Interviewer: The target is a B3-domain family transcription factor from sunflower, Helianthus annuus: MTETSSSIREPSFCRHLNRADEFIMALPSDATTKLWGVYKAPTNVLIETDDGRKFIVYISEAKGMFFLFNGWSDVITHLGIIFGSFVIFTPLDSTRFKLTYFVNGLLI

The starting binder is a nanobody, numbered sequentially rather than by an antibody scheme: QVQLQESGGGLVQPGGSLRLSCAASGSSLSLAFMGWYRQAPGKQREQVATIDENGLFYYADSVKGRFTISRDNAKNTVYLQMNSLKPEDTAVYYCNAFTLRDDGPPSSSWGQGTQVTVSS

In silico complex, binder last:
């Protein structure tokens, strides 16, 4: 049942990652509106990579915008993401994202 | 335009305490996050503690149980109570405010920093 609803996919979205995003990173509003609408963002999401790593990252909300907060810097550190990288989030369902990232045009 | 003023740094012996304060000023303040970061010589700036407008907080593992962040939204001020200070806490401590704008992307403002030195 829940796996069937997770097959309804929203578009991927991307961020060019800079040092200001190391600890707190804003999510694009159009992406979060499609995923969560105005009222029902989850308290946390699961970020998954192709190699099977999974990270719990907490969501904070301010003035209708949503932010990756507690746990996000752990993703940066554990994956070895280099600032200047391009990260792509692919929603698997409303609470799970697949993350891929590129360094100098090389998929990591 | 947000201006940040830190205070409360100084020289303290190991085991001592300091309380840092950072007051934000400017027009139309919407401070989604405020926090403290530090940079020791030869090292990258690291997050120490951050708190959002609802009181959700984060602490670096190295300071958990010793430091407490708090926030007075009415005064747009964030505080860092630092107890049981160690020489490893020696750094310049920077205040940061993460500001939401009605007509654009969020912005980040930094204070000029306050030195904390823990030395016998």
């Amino acid at each position: 049942m829940t796996e069937t609803s997770s097959s309804i996919r929203e578009p991927s979205f991307c961020r060019h990652l800079n040092r200001a995003d190391e600890f707190i990173m804003a999510l694009p509003s159009d992406a979060t509106t499609k995923l969560w609408g105005v009222y029902k963002a989850p308290t946390n999401v699961l970020i998954e990579t192709d190699d099977g790593r999974k990270f719990i990252v907490y969501i904070s909300e301010a003035k209708g915008m949503f932010f990756l907060f507690n746990g996000w810097s752990d993703v940066i550190t554990h994956l070895g993401i280099i600032f200047g990288s391009f990260v792509i989030f692919t929603p698997l369902d409303s609470t799970r994202f697949k993350l891929t990232y590129f360094v100098n045009g090389l998929l990591i | 335009q947000v201006q940040l003023q830190e205070s409360g740094g100084g020289l303290v012996q190991p085991g001592g305490s300091l309380r840092l304060s950072c007051a934000a000023s400017g027009s139309s303040l919407s401070l989604a996050f405020m926090g403290w970061y530090r940079q020791a010589p030869g090292k990258q700036r690291e997050q120490v503690a951050t708190i959002d407008e609802n009181g959700l907080f984060y602490y670096a593992d190295s300071v958990k149980g010793r430091f407490t962040i708090s926030r007075d939204n009415a005064k747009n001020t964030v505080y860092l109570q630092m107890n049981s200070l160690k020489p490893e806490d020696t750094a310049v401590y920077y205040c940061n405010a993460f500001t939401l704008r009605d007509d654009g992307p969020p912005s980040s403002s930094w204070g000029q920093g306050t030195q904390v030195t823990v030395s016998s």

How does it sit?

Designer: It has no reliable placement on the target. All structures and binding effects here are computed estimates, untested by experiment. Each step is compared with the parent, the best design so far.

Interviewer: The binder's Asp52, in CDR2, has no dependable contacts. Does binding survive D52M intact?

Designer: No, it is predicted to weaken. The pose stays uncertain, so contacts can't say why.

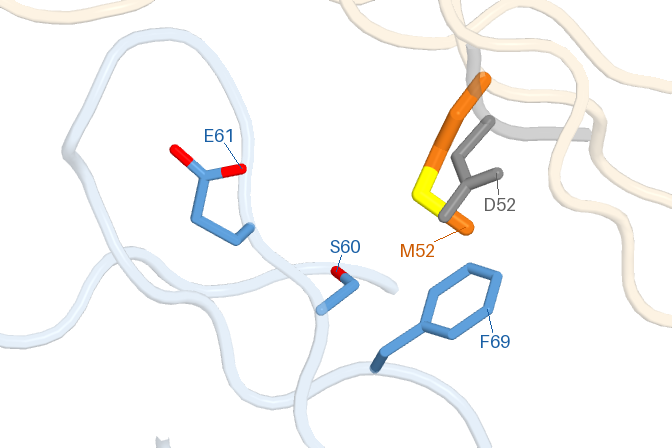
D52M near target Ser60, Glu61 and Phe69, with the old side chain gray, the new orange and target residues blue. Only one of the repeated predictions is pictured each time, with dashes for its possible hydrogen bonds; the description keeps to bonds found in a majority of the models.

Interviewer: Phe33, in the binder's CDR1, has no known partners either. What happens if we go with F33L?

Designer: Predicted binding gets weaker, and the smaller side chain brings no settled pose.

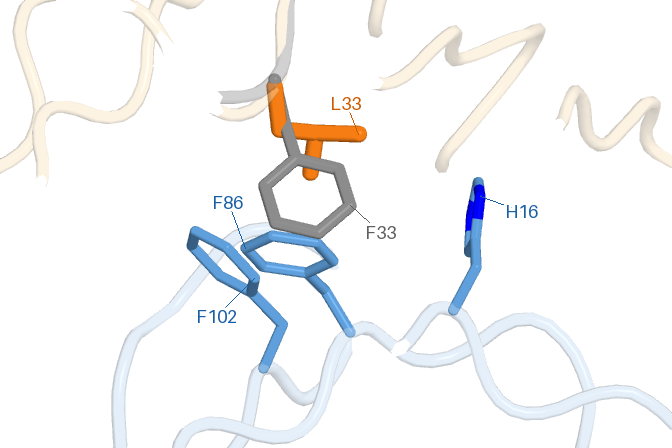
F33L near target His16, Phe86 and Phe102.

Interviewer: Is the binder improved by F33M at that same position?

Designer: It appears not; modelled binding worsens, with placement still unresolved. Perhaps the aromatic ring matters.

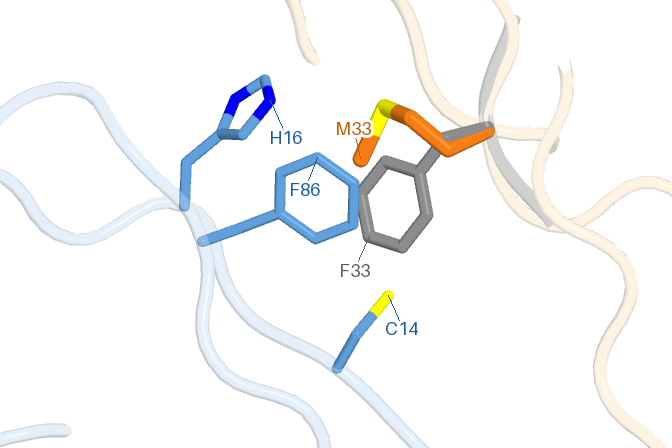
F33M near target Cys14, His16 and Phe86.

Interviewer: The binder's Tyr58 in CDR2 and Gly104 in CDR3 also lack defined contacts. Does binding survive Y58R with G104D?

Designer: Yes, and it is predicted to improve. A credible pose emerges, with Arg58 against target Tyr58, Phe69 and Asn70, while Asp104 has no lasting partner. Arginine can lie along aromatic rings, but neither replacement is tested alone. Both carry forward.

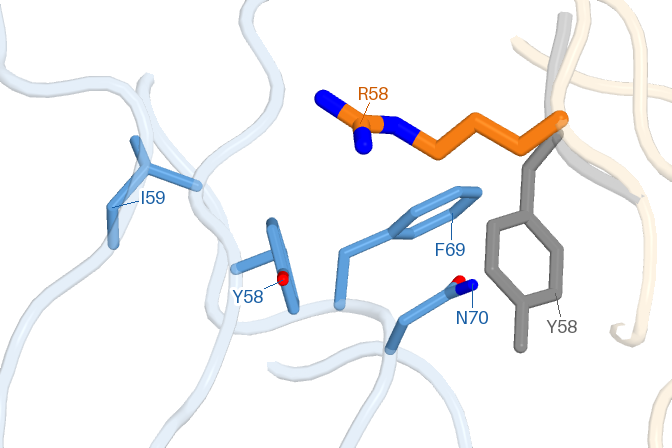
Y58R near target Tyr58, Ile59, Phe69 and Asn70.

Interviewer: Met34, in CDR1, makes no consistent contact with the target. What happens with M34V?

Designer: Predicted binding improves greatly, and valine stays. It only grazes target Phe69, but the pose shifts. The binder's Gln44 meets target Thr77, hydrogen-bonding to its backbone, and Gln47 meets target Asn70, while Arg45 leaves target Phe23. The gain seems indirect, perhaps from valine bracing its own strand.

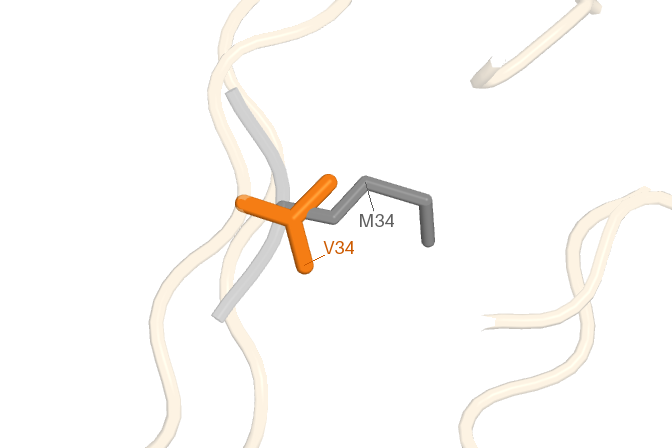
M34V, with the old binder overlaid on the new pose.

Interviewer: Ser108, in CDR3, rests on target Ala20. Is the binder improved by S108L?

Designer: It appears so in the prediction, and leucine joins the parent. It covers target Ala20 and Phe23, a hydrophobic helical patch that probably suits it better than serine. The binder's Arg45 returns to that phenylalanine, though Asn96 draws back from it and Gln44 loses its packing on target Thr77.

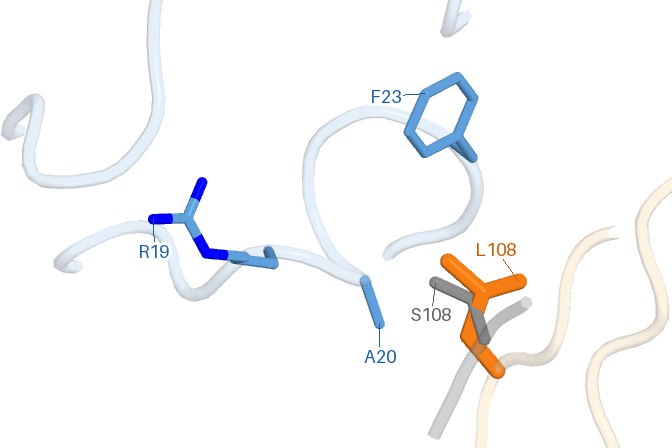
S108L near target Arg19, Ala20 and Phe23.

Interviewer: Glu53, in CDR2, lies against target Ala62. Does binding survive E53S?

Designer: Yes, it is expected to improve, and we keep it. Ser53 hydrogen-bonds to the backbone of target Glu61, and the binder's Gln44 settles back on target Thr77. A small hydroxyl likely suits this strand edge, and removing an acid near a target glutamate may help.

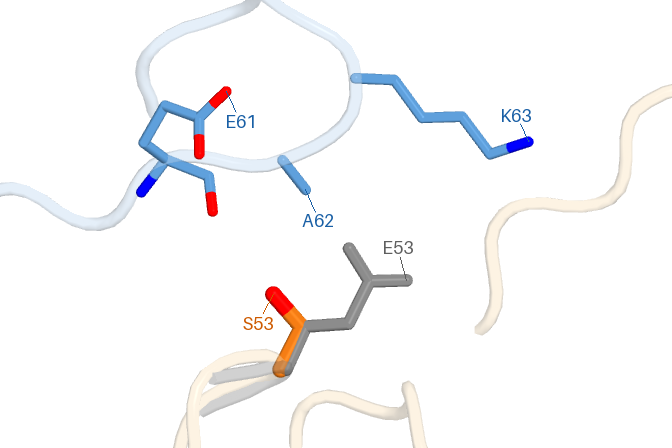
E53S near target Glu61, Ala62 and Lys63.

Interviewer: Ser53 has that bond, and the binder's Phe33 now spans target Ile24, Ser60, Ala62, Phe67 and Phe69. What happens with F33L plus S53L?

Designer: Predicted binding gets much weaker. Leu33 retains only target Ile24 and Phe69, Leu53 trades the hydrogen bond for contact with target Ala62, and the binder's Asp52 leaves target Phe69. Lost coverage and lost bonding could both contribute.

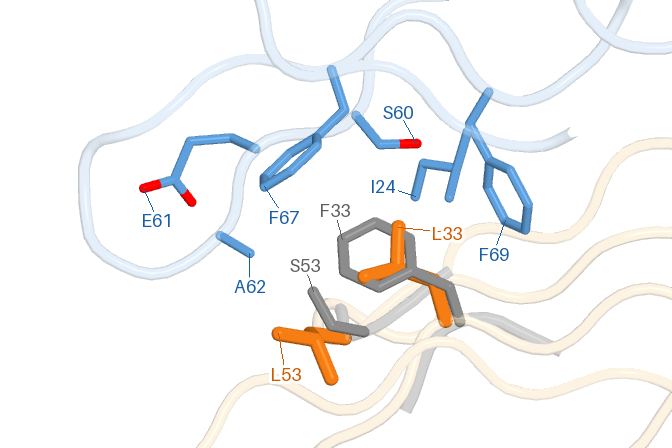
F33L and S53L near target Ile24, Ser60, Glu61, Ala62, Phe67 and Phe69.

Interviewer: Asp102, in CDR3, forms a salt bridge with target Lys63. Is the binder improved by D102E?

Designer: It appears not; predicted binding hardly changes, so aspartate stays. Glutamate only brushes the lysine, but the binder's Leu100 backbone gains a hydrogen bond to it, possibly compensating.

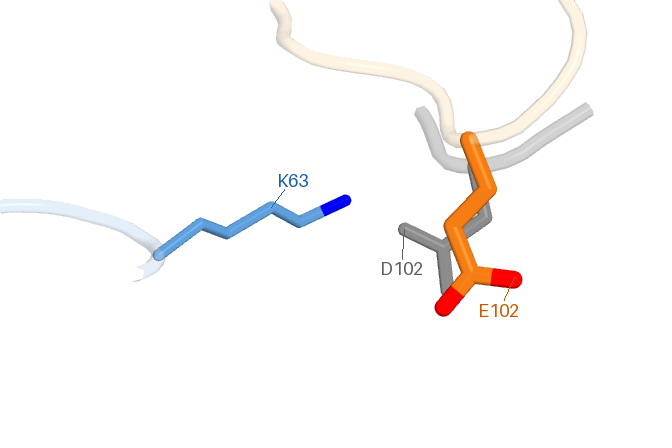
D102E near target Lys63.

Interviewer: Asn96, at the base of CDR3, just grazes target Phe23. Does binding survive N96D?

Designer: No, it weakens sharply in the model. Aspartate grazes the same ring, but the binder's Asp102 loses its salt bridge to target Lys63. A charge here may unsettle the loop.

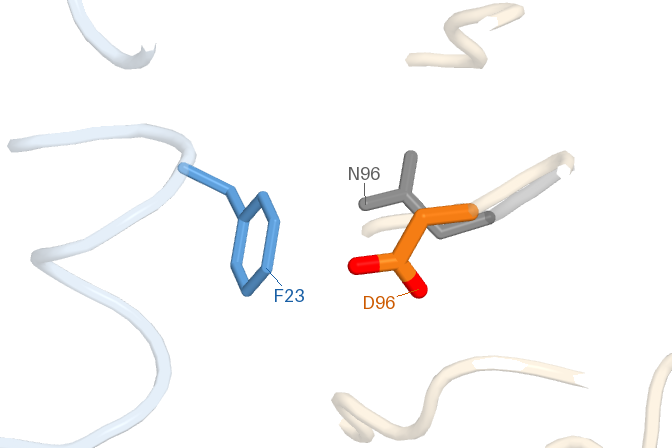
N96D near target Phe23.

Interviewer: What happens if that lightly touching asparagine becomes proline, N96P?

Designer: Predicted binding gets weaker. Proline has no stable contact, and the pose moves. The binder's Gln47, Asp52 and Asn54 find target Ser73, Asn70 and the Ile59 backbone, respectively, but Gln44 and Arg45 release target Thr77 and Phe23. Both variants suggest that asparagine supports the loop's shape.

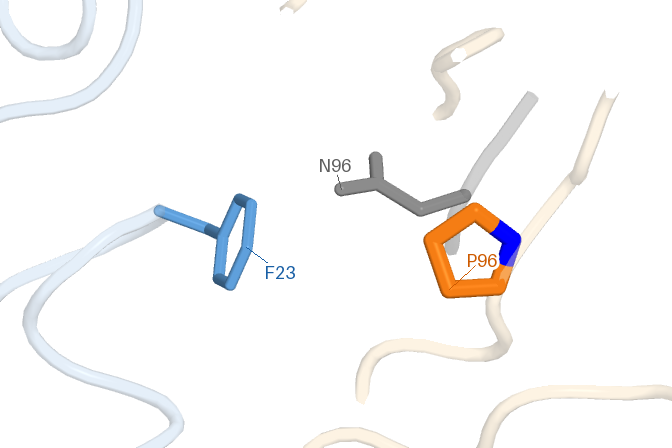
N96P near target Phe23.

Interviewer: Leu100, in CDR3, sits against target Lys63 and Phe67. Is the binder improved by L100Y?

Designer: It appears not; computed binding is about level, so leucine stays. Tyrosine keeps those partners and adds target Ala62 and Met65. There seems to be room here, but no reward for filling it.

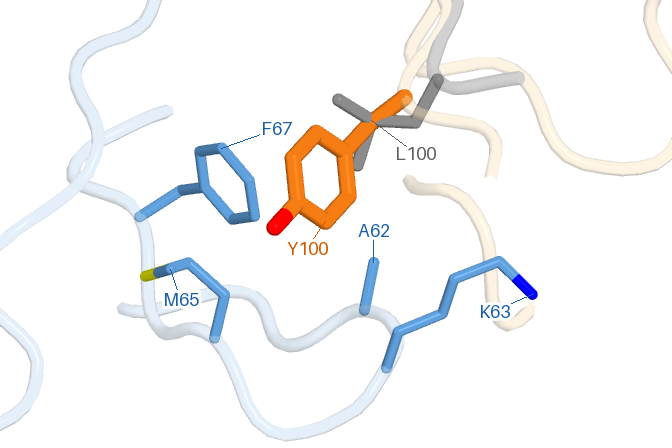
L100Y near target Ala62, Lys63, Met65 and Phe67.

Interviewer: The binder's Arg58 touches target Tyr58 and Asn70, and Phe98, in CDR3, touches target Ala20 and Ile24. Does binding survive R58K with F98D?

Designer: No, a large drop is predicted. Lys58 keeps only target Asn70, and Asp98 merely skims target Ala62. The binder's Gln44 and Leu108 lose target Thr77 and Phe23. An acid probably suits the hydrophobic patch poorly, though lysine may share the blame.

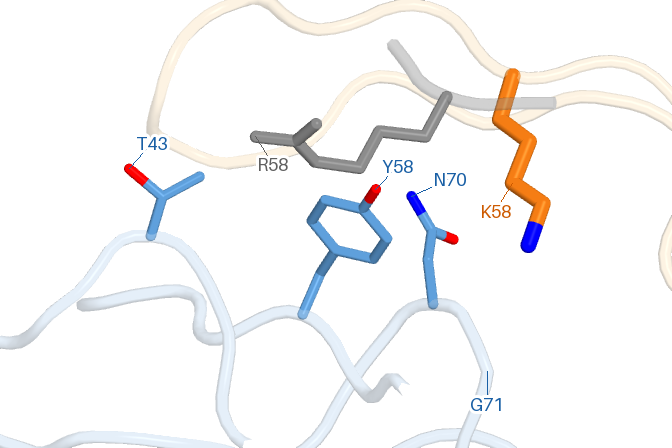
R58K near target Thr43, Tyr58, Asn70 and Gly71.

Interviewer: Asn54, in CDR2, hydrogen-bonds to the backbone of target Glu61. What happens with N54Y?

Designer: Modelled binding gets far weaker. Tyrosine lies against that glutamate and bonds to it, but the backbone bond goes. So do hydrogen bonds from the binder's Gln44, Gln47 and Asp52 to target Thr77, Asp74 and Ser60. The bulky ring may nudge the whole interface out of alignment.

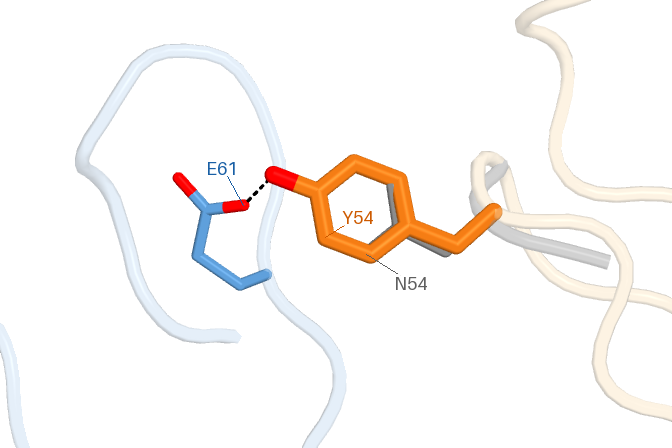
N54Y near target Glu61.

Interviewer: The binder's Asp52 bonds to target Ser60 and touches Phe69, while Arg58 rests on target Tyr58 and Asn70. Is the binder improved by D52L with R58Q?

Designer: It appears not; predicted binding worsens greatly, and no trustworthy pose remains. Leucine's side chain cannot hydrogen-bond, and glutamine lacks arginine's reach and charge. Either could matter.

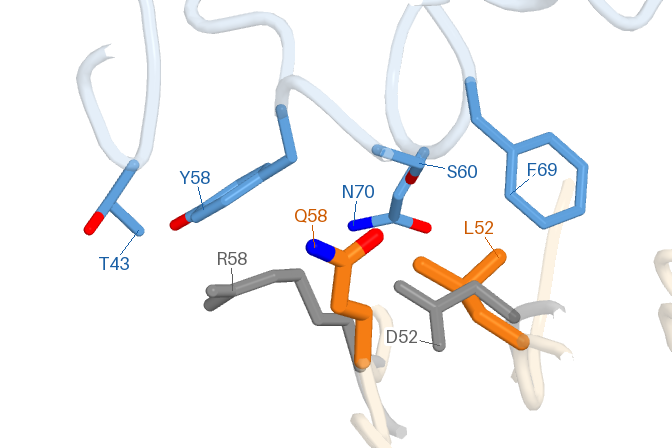
D52L and R58Q near target Thr43, Tyr58, Ser60, Phe69 and Asn70.

Interviewer: Gly35, at the edge of CDR1, makes faint contact with target Phe69. Does binding survive G35K?

Designer: No, it is predicted to fall steeply. Lysine presses on target Phe23 and Phe69, hydrogen-bonding to their backbones and to Ser73, but the binder's Trp110 loses target Phe23. Burying a charge beside those rings probably costs more than the new bonds repay.

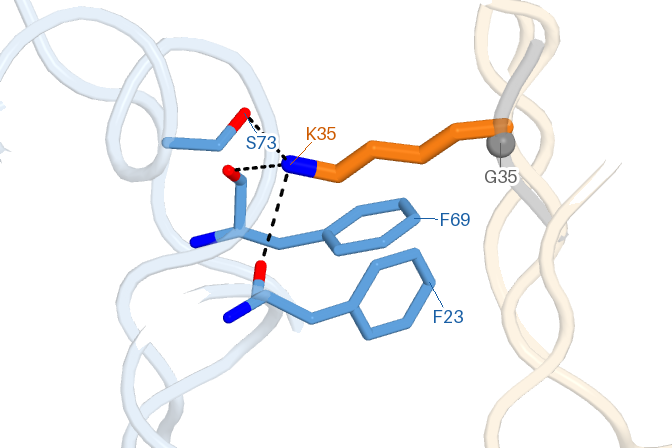
G35K near target Phe23, Phe69 and Ser73.

Interviewer: The binder's Phe33 covers the patch around target Phe67 and Phe69, and Leu100 meets target Lys63 and Phe67. What happens with F33P plus L100F?

Designer: Predicted binding gets much weaker, and the placement becomes unreliable. Since position 100 tolerates tyrosine, I suspect proline, which removes a broad ring and constrains the backbone, but this pairing can't establish that.

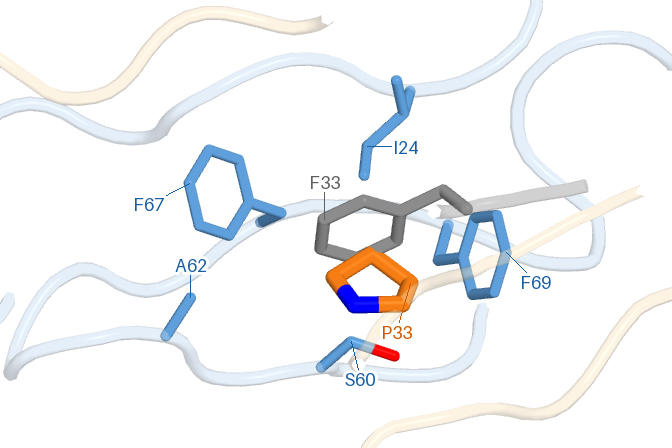
F33P near target Ile24, Ser60, Ala62, Phe67 and Phe69.

Interviewer: Back at the binder's Gly35, beside target Phe69, is the design improved by G35R?

Designer: It appears not; computed binding is far worse. Arginine contacts target Phe23 and bonds to Ser73. The binder's Arg45 gains a salt bridge with target Glu22, but Gln47 loses its bond to the target's Gly71 backbone. As with lysine, a long, charged side chain seems to crowd this spot.

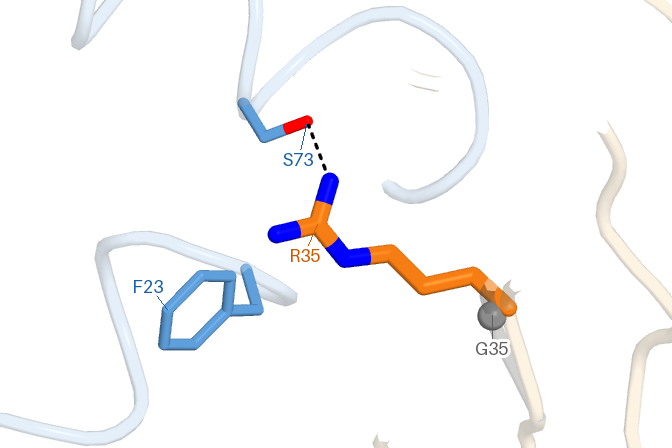
G35R near target Phe23 and Ser73.

Interviewer: Which design comes out best overall?

Designer: The one carrying M34V, E53S, Y58R, G104D and S108L, with a confidently modelled interface and far better predicted binding than the start: QVQLQESGGGLVQPGGSLRLSCAASGSSLSLAFVGWYRQAPGKQREQVATIDSNGLFRYADSVKGRFTISRDNAKNTVYLQMNSLKPEDTAVYYCNAFTLRDDDPPSLSWGQGTQVTVSS

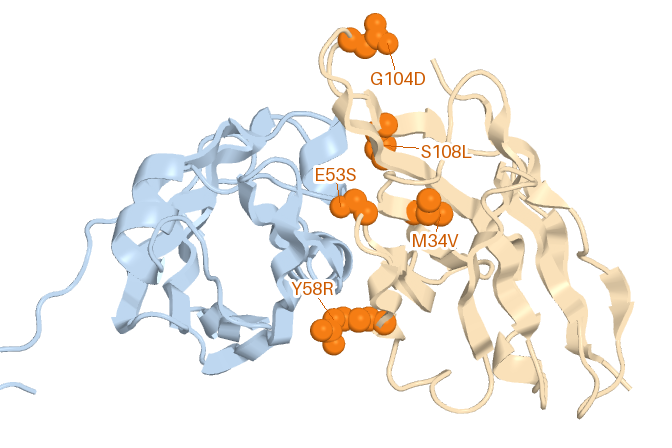
The final complex, with the target pale blue, the binder pale orange and side chains that differ from the start as orange spheres.

Interviewer: What does this target want from a binder?

Designer: The predictions favor hydrophobic cover over its nonpolar patches. The binder's aromatic Phe33 spans target Ile24, Phe67 and Phe69, with leucine or tyrosine at 100 alongside. Binder Phe98 and Leu108 cover target Ala20, while Leu108 and framework Tyr37, Arg45 and Trp110 surround target Phe23.

Around those patches, they favor polar partners. The binder's compact Asp52, Ser53 and Asn54 bond to target Ser60 and the Glu61 backbone, Thr50 and Arg58 meet target Asn70, and an acid at 102 faces target Lys63. Framework Gln44 and Gln47 hold target Thr77, Gly71 and Asp74.

They also favor binder Val34, Gly35 and Asn96, which hardly touch the target. On the binder, avoid long, charged side chains at 35, aspartate or proline at 96, a bulky ring at 54, and giving up Phe33 or Asp52. Extra contacts bring no predicted gain when they displace the ones holding the pose.